Mutating a minibinder against Programmed cell death protein 6

Target, Programmed cell death protein 6: MAAYSYRPGPGAGPGPAAGAALPDQSFLWNVFQRVDKDRSGVISDTELQQALSNGTWTPFNPVTVRSIISMFDRENKAGVNFSEFTGVWKYITDWQNVFRTYDRDNSGMIDKNELKQALSGFGYRLSDQFHDILIRKFDRQGRGQIAFDDFIQGCIVLQRLTDIFRRYDTDQDGWIQVSYEQYLSMVFSIV

Starting minibinder: GETIRPVLRIGYLDIEVVLSDDESGRSRRWRMRIDLPSDLTEDEIRLTMEKGVEFLYLVAAFEFQ

In silico complex, binder last:
């Protein structure tokens, strides 16, 4: 009897599975045009946030929005053009598919047990104390559950923390030494 | 099993996380030293310890598998 374990790693870290095809480009173009309110051809973080839903009738996590924009913005323009926006939409759709696996009652939220199952699928084996810490850190709504946008943010942060540590751990012995300013830069870079 | 050891010294904070898997027998250690300016308040040091522990533990948990 084989149980599939998801292990963290470069190509296997928390991330959406290969997903469904993009929506029709004319649909995406219409969305892009409605979101690009100043008609600059570049969607800002505020504009993207307004286009997204976490399924709970609250604003999409603005930190997650900035993180996603940073992933797809090829021009350091603090926003995405239409081509980049289509990548953003696919990324979010792929995460929706992952999230639905654990959101069994389709409430738009996953509880501590569902979070534990999701993280175990990614290869994490955390104590109950640390699951509580993760919920406190990422659950902006304060309900002891994690909404879709906060779940994405948690996964992004987990991968980013590892990438940051690896940059300092150049000899790969698991030991880093940082100045206080470097430490602050590390903490600020996970927003 | 897991062991988390933050140790405050003059001029720096050491944090060690050890994760073990009893089924495989694997064990691995992560360590982070943060140099501390002499002018940090007790509250700033406490926050640094809390956030440093969170950071290192999450890195360890993500990498251990």
């Amino acid at each position: 009897m084989a149980a599939y374990s998801y292990r963290p790693g470069p190509g296997a870290g928390p991330g959406p599975a290969a997903g469904a095809a993009l929506p029709d480009q004319s649909f995406l173009w219409n969305v892009f045009q409605r979101v690009d309110k100043d008609r600059s051809g570049v969607i800002s973080d505020t504009e993207l946030q307004q286009a997204l839903s976490n399924g709970t009738w609250t604003p999409f996590n603005p930190v997650t929005v900035r993180s996603i924009i940073s992933m797809f913005d090829r021009e350091n323009k603090a926003g995405v053009n239409f081509s980049e926006f289509t990548g953003v939409w696919k990324y979010i759709t792929d995460w929706q598919n992952v999230f639905r696996t654990y959101d069994r009652d389709n409430s738009g939220m996953i509880d501590k047990n569902e979070l534990k199952q999701a993280l175990s699928g990614f290869g994490y084996r955390l104590s109950d104390q640390f699951h509580d810490i993760l919920i406190r850190k990422f659950d902006r709504q304060g309900r002891g559950q994690i909404a879709f946008d906060d779940f994405i943010q948690g996964c992004i942060v987990l991968q980013r923390l590892t990438d940051i540590f690896r940059r300092y751990d150049t000899d790969q012995d698991g030991w880093i030494q940082v100045s206080y300013e470097q430490y602050l830069s590390m903490v600020f870079s996970i927003v | 099993g897991e062991t988390i050891r933050p140790v405050l010294r003059i001029g720096y904070l050491d944090i060690e996380v050890v994760l073990s898997d009893d089924e495989s027998g694997r064990s691995r250690r992560w360590r982070m030293r943060i140099d501390l300016p002499s002018d940090l308040t007790e509250d700033e040091i406490r926050l640094t310890m809390e956030k440093g522990v969170e950071f290192l533990y999450l890195v360890a948990a993500f990498e251990f598998q």

All structures and outcomes were computed rather than measured, with each effect judged by comparing predicted interfaces.

1. The first mutant changed binder threonine 48 to serine and phenylalanine 62 to leucine, and the modelled interface improved. Both positions lay in the binder's helix. Leu62 gave up the ring's contacts with target Gly13 and Pro14, kept Tyr124, Leu158 and Thr162, and added Leu126, Phe130 and Leu161, suggesting a closer fit to this hydrophobic patch. Ser48 gained a hydrogen bond to target Tyr180. Either mutation could have been responsible, and both were carried forward.

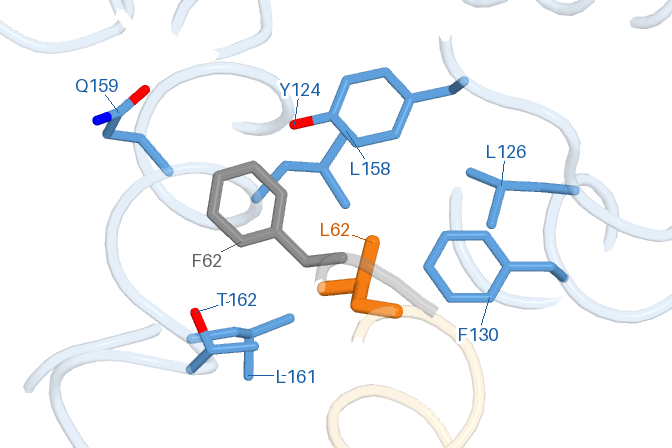
Phenylalanine 62 (gray) to leucine (orange), with target residues in blue, including Tyr124, Leu126, Phe130 and Leu161. Here and below, any dashes link polar atoms that lie close in one sampled model; some don't hold up in repeat predictions, and the text doesn't count them.

2. With arginine 31 changed to threonine and phenylalanine 55 to valine, the binder was predicted to bind far more weakly. Thr31, in the third strand, preserved the backbone hydrogen bonds to target Gly174 and Ile176. In the helix, Val55 touched target Met186 and Val187 but no longer reached Leu161, Ile164, Phe165 or Ile190. Losing the large ring was the likelier cause, though it was not tested separately.

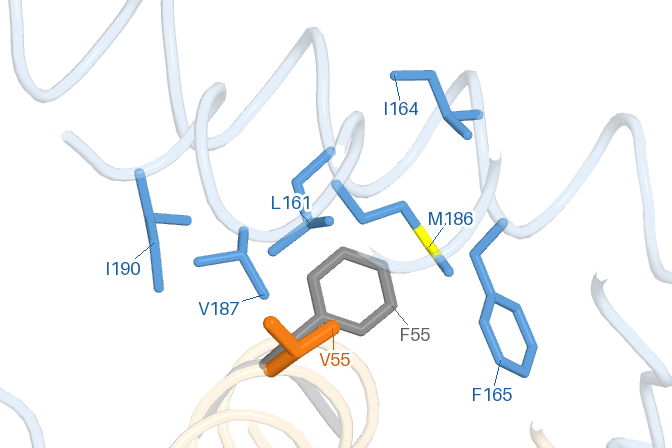
Phenylalanine 55 to valine, near target Leu161, Phe165, Met186 and Ile190.

3. Mutating leucine 62 to arginine made the modelled interaction weaker. Arg62 formed hydrogen bonds to target Tyr124 and Gln159 but lost Leu126, Phe130, Leu158 and Leu161. The new polar bonds apparently could not make up for the hydrophobic packing they replaced.

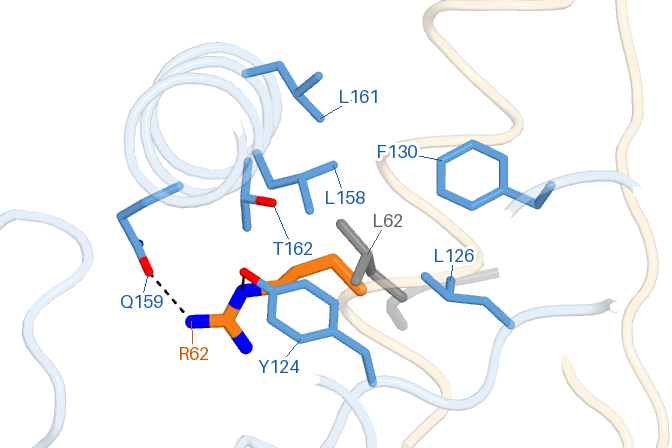
Leucine 62 to arginine, with target Tyr124, Phe130, Gln159 and Thr162.

4. Changing lysine 51 to leucine was expected to hurt considerably. This helix residue only grazed target Tyr183 and Val187, and leucine did much the same while also brushing Lys137. Nearby, binder Phe55, Tyr57 and Leu58 lost contact with target Ile190, Gln129 and Ile133, respectively. The contacts at position 51 itself did not explain so large an effect.

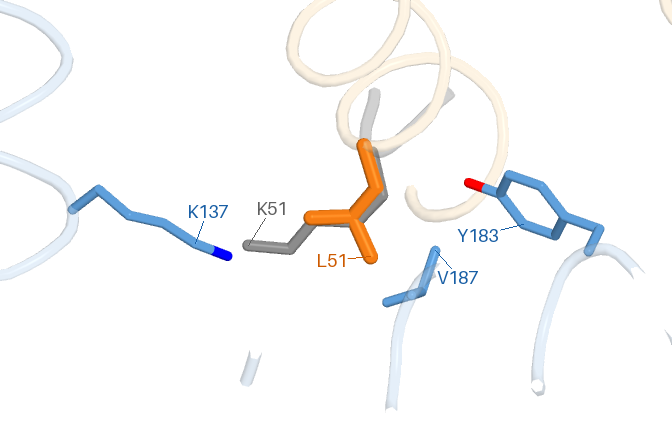
Lysine 51 to leucine, beside target Lys137, Tyr183 and Val187.

5. This mutant combined tyrosine 57 to phenylalanine with glutamine 65 to tyrosine, and the modelled interface deteriorated sharply. Without its hydroxyl, the ring at helix position 57 kept target Ile133 but lost Gln129 and Phe130. At the binder's tail, Tyr65 rested against target Ser127, whereas glutamine had hydrogen-bonded to the backbone of Arg125. Either lost polar group may have helped seat this end of the helix.

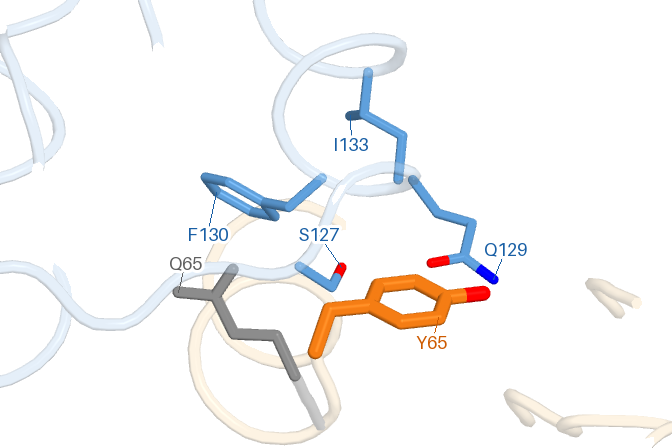
Glutamine 65 to tyrosine near target Ser127, Gln129 and Phe130, with the old binder laid onto the new pose.

6. Isoleucine 34 to tyrosine, together with glycine 52 to valine, was expected to give a much weaker binder. Strand residue Ile34 had lain against target Tyr180 and Tyr183, while the helix backbone at Gly52 hydrogen-bonded to Tyr183. The mutant could not be placed reliably on the target, so its contacts were unknown. Enlarging both residues may have crowded the space around Tyr183.

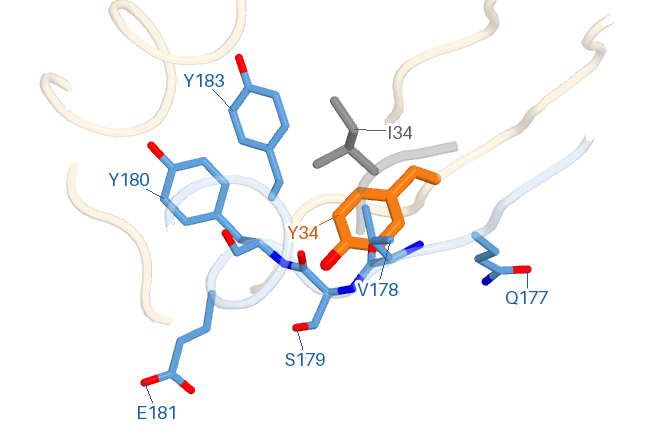
Isoleucine 34 to tyrosine near target Tyr180 and Tyr183, with the mutant laid onto the earlier design's pose.

7. After arginine 31 was mutated to glutamine and glutamate 54 to lysine, the modelled interaction got weaker. Gln31 maintained the strand pairing and the contact with target Trp175. Helix residue Glu54 had touched target Ile133 and formed a salt bridge with Lys137, but Lys54 found no lasting partner. Placing a positive charge near that target lysine was the more plausible cause.

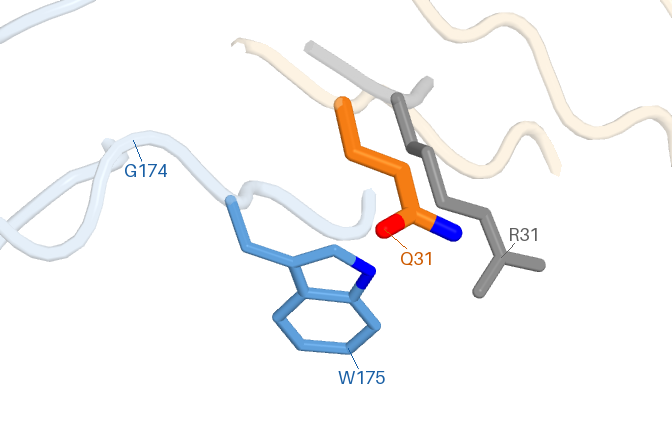
Arginine 31 to glutamine, next to target Gly174 and Trp175.

8. The mutant carrying leucine 58 to methionine and leucine 62 to tyrosine was predicted to bind more weakly. In the helix, Met58 kept target Leu161 but exchanged Phe130 and Ile133 for Leu134 and Leu158. Tyr62 left much of the hydrophobic patch and hydrogen-bonded to the target backbone at Ala12 and Gly13. Both positions lost Phe130, which may have contributed.

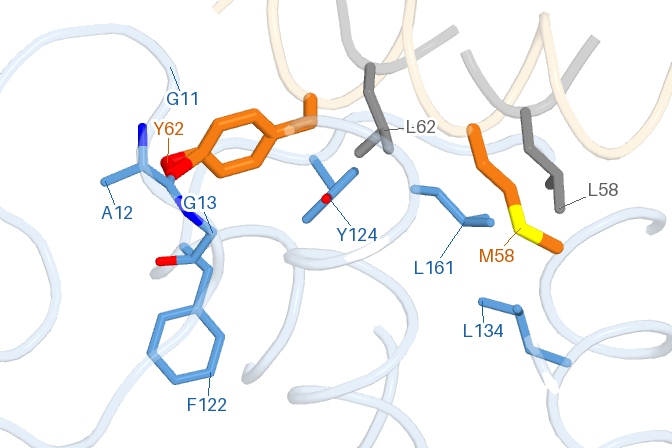
Leucine 62 to tyrosine and leucine 58 to methionine, with target Ala12, Gly13, Tyr124, Leu134 and Leu161.

9. Mutating glutamate 2 to leucine made the modelled interface deteriorate markedly. Glu2, in the first strand, had only skimmed target Gln129, and Leu2 made no consistent contact. Binder Tyr57 and Leu58 lost target Gln129 and Ile133, respectively, and Ser48 lost its bond to target Tyr180. The effect may have been indirect, as the contacts of position 2 explained little.

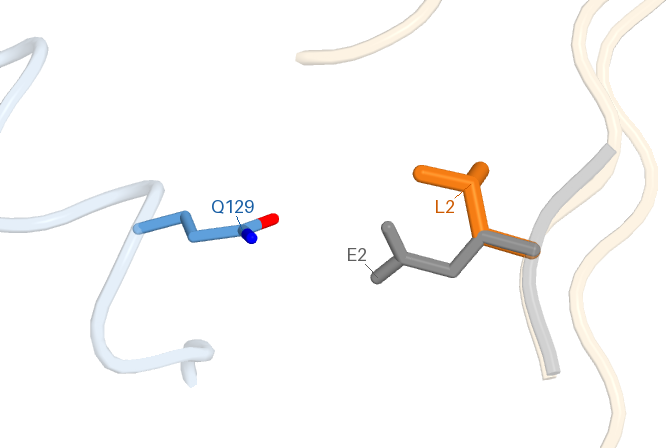
Glutamate 2 to leucine, near target Gln129.

10. Tyrosine 57 to asparagine left the modelled interaction far weaker. The tyrosine had covered target Gln129, Phe130 and Ile133, whereas the short, polar asparagine held on to none of them. Binder Leu58 also lost target Ile133, and Leu62 lost target Phe130, suggesting that the ring supported its neighbours' packing too.

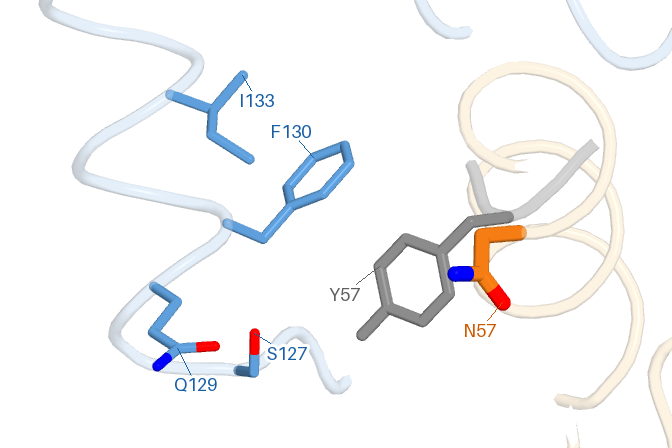
Tyrosine 57 to asparagine, with target Ser127, Gln129, Phe130 and Ile133.

11. A change of glutamate 54 to isoleucine was expected to hurt. Ile54 still touched target Ile133 but could not form the salt bridge with Lys137, and binder Tyr57 lost some packing. Together with the earlier lysine mutant, this suggested that a negative charge was useful here and that hydrophobic contact was no substitute.

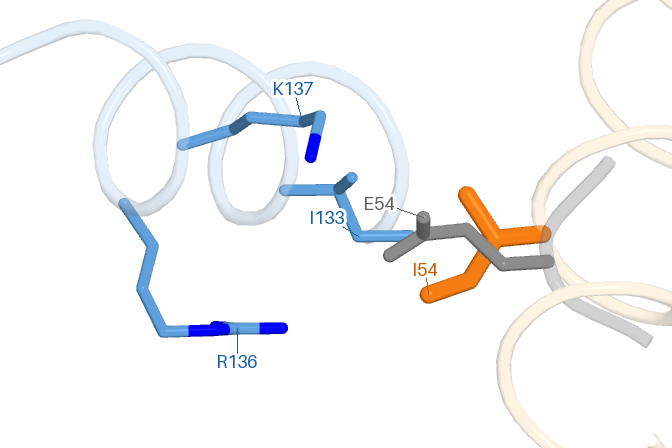
Glutamate 54 to isoleucine, beside target Ile133, Arg136 and Lys137.

12. With phenylalanine 55 mutated to tyrosine, the design was expected to be a weaker binder. Tyr55 retained most of the ring's contacts, apart from target Ile164, and hydrogen-bonded to the backbone of Leu161 and Phe165. Burying a hydroxyl means stripping away its water, a cost that these bonds may not have repaid in so nonpolar a pocket.

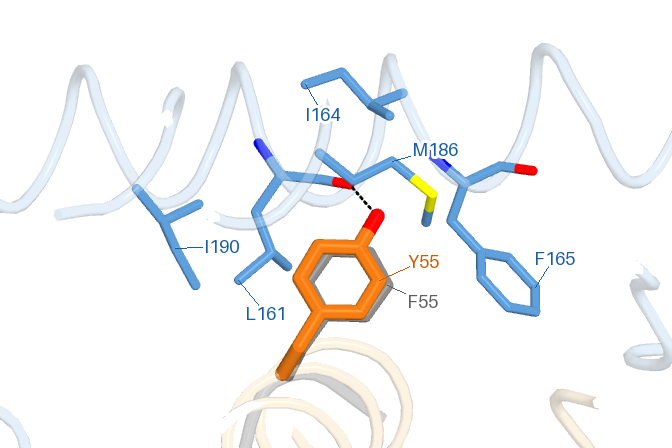
Phenylalanine 55 to tyrosine, among target Leu161, Ile164, Phe165, Met186 and Ile190.

13. Pairing leucine 58 to tyrosine with leucine 62 to glutamate made the modelled interaction much weaker. Tyr58 traded target Ile133 for Leu134 and Leu158. Glu62 hydrogen-bonded to target Thr162 but lost Leu126, Phe130, Leu158 and Leu161, just as arginine had. Charge again seemed poorly suited to this patch, although the bulkier Tyr58 may have shared the blame.

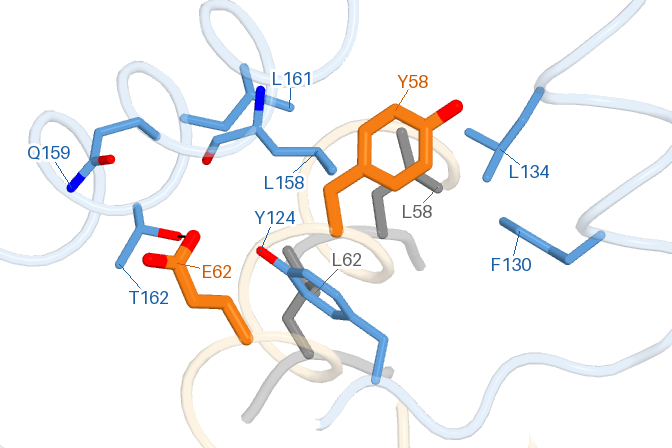
Leucine 62 to glutamate and leucine 58 to tyrosine, with target Tyr124, Phe130, Leu134 and Thr162.

14. When methionine 32 was changed to glycine and leucine 58 to isoleucine, the modelled interface deteriorated greatly. Ile58 kept the leucine's partners and added target Leu158, but Gly32 all but lost target Ile176, and binder Phe55 lost target Ile164 and Ile190. Glycine removes a side chain and tends to loosen a strand, making it the likelier, though unproven, cause.

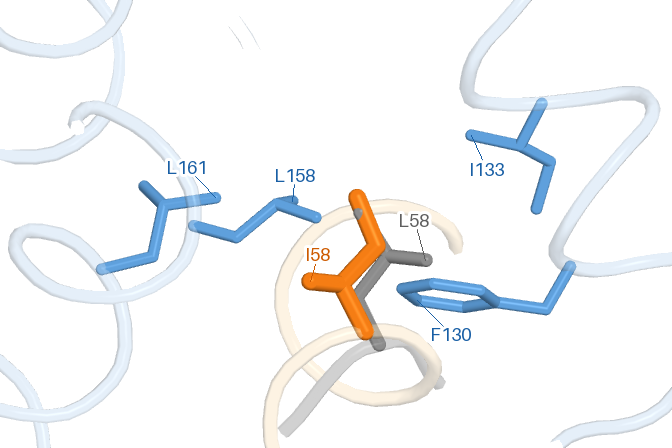
Leucine 58 to isoleucine, among target Phe130, Ile133, Leu158 and Leu161.

15. The valine 59 to serine mutant was predicted to bind more tightly. The smaller helix residue kept target Phe165 and gave up Leu161. Elsewhere, binder Glu2 gained a hydrogen bond to target Ser127, while Trp30 and Ile34 reached target Gly174 and Val178, respectively. Some contacts disappeared, including the bond from binder Ser48 to target Tyr180, which thus seemed dispensable. A smaller side chain may have let the binder settle differently. This became the best design so far.

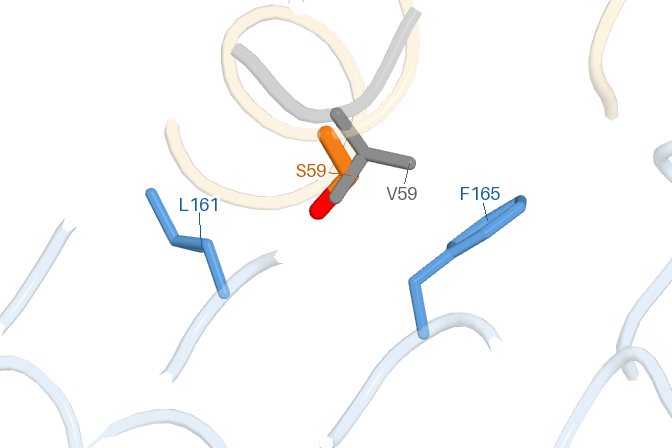
Valine 59 to serine, next to target Leu161 and Phe165.

16. On that background, glutamate 54 to aspartate plus serine 59 to asparagine was expected to hurt substantially. Asp54 kept the salt bridge to target Lys137 and added Arg136, and Asn59 regained target Leu161. However, binder Glu63 lost its salt bridge to target Arg166, and Ile34 lost target Val178. The local gains may have come at the expense of the wider fit, with neither mutation singled out.

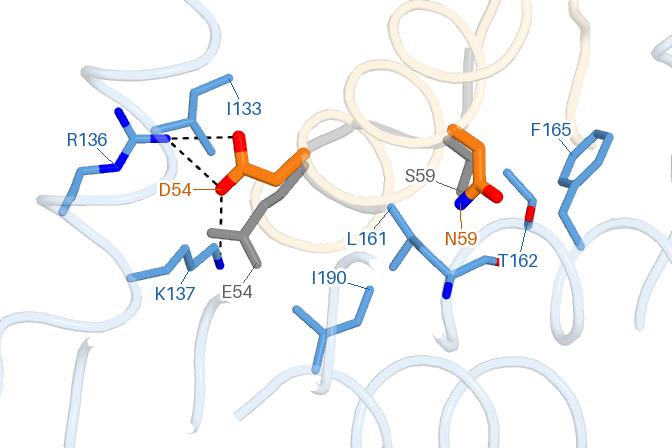
Glutamate 54 to aspartate and serine 59 to asparagine, with target Arg136, Lys137, Leu161 and Phe165.

17. Mutating tryptophan 30 to alanine gave a design predicted to bind far more weakly than the best design so far. From the third strand, Trp30 had pressed against target Phe165 and Gly174, which alanine scarcely reached. Binder Glu54, Tyr57 and Leu58 also lost packing, so the large ring may have braced the interface beyond its own site.

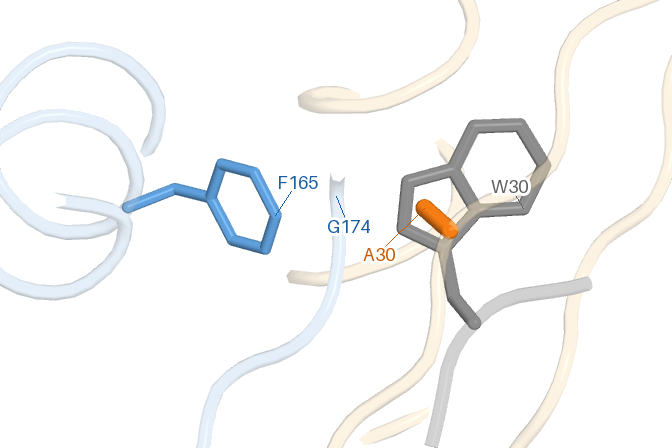
Tryptophan 30 to alanine, beside target Phe165 and Gly174.

18. Lysine 51 to leucine was combined with serine 59 to phenylalanine, and the modelled interaction got much weaker. Leu51 removed a positive charge near target Lys137 but made only glancing contact with Val187, where lysine had packed. Phe59 spread across target Phe165, Arg166 and Ile176, while binder Trp30 lost Phe165, perhaps through crowding. Since Leu51 alone had already been expected to hurt greatly, the share due to Phe59 was unclear.

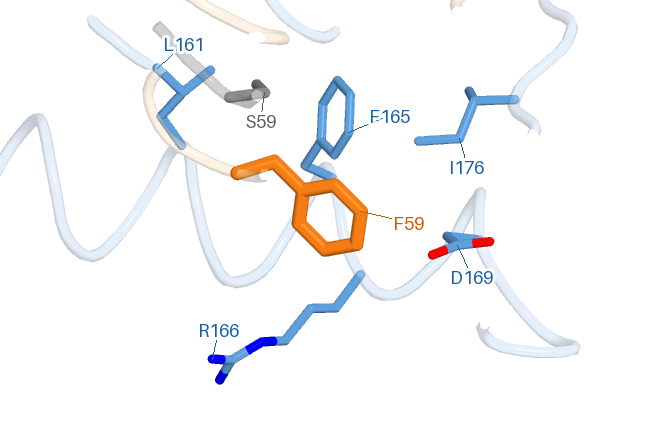
Serine 59 to phenylalanine, with target Phe165, Arg166 and Ile176.

The best design overall was mutant 15, carrying threonine 48 to serine, valine 59 to serine and phenylalanine 62 to leucine. It was predicted to bind far more tightly than the starting design.

Final minibinder: GETIRPVLRIGYLDIEVVLSDDESGRSRRWRMRIDLPSDLTEDEIRLSMEKGVEFLYLSAALEFQ

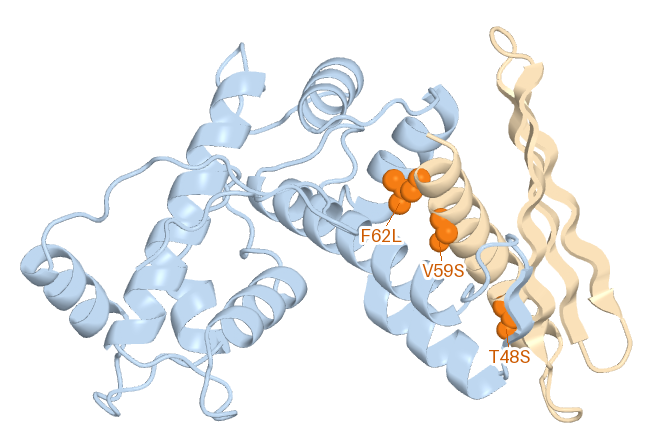
The final complex, with the target pale blue, the binder pale orange and the side chains that differ from the start as orange spheres.

For this target, the predictions favor a binder that pairs a strand with the target's backbone and lays a helix across its hydrophobic surface. Binder positions 31, 33 and 35 supply the backbone bonds along target Gly174 to Tyr180, supported by a large ring at 30 and probably by hydrophobic side chains at 32 and 34. On the helix, the favored residues are phenylalanine at 55 against target Leu161, Ile164, Met186 and Ile190, tyrosine at 57 over Gln129, Phe130 and Ile133, and leucine at 62, and probably 58, beside Phe130 and Leu161. A small serine suits position 59, and glutamates at 54 and 63 meet target Lys137 and Arg166.

The predictions disfavor trimming the rings at binder positions 30, 55 and 57, adding a hydroxyl at 55 or a charge at 62, and enlarging 34 and 52 together. They also favor Glu2 and Lys51 over leucine, for reasons the contacts left unclear. Across these mutants, new hydrogen bonds at 55 or 62 did not make up for lost hydrophobic packing in the modelled interface.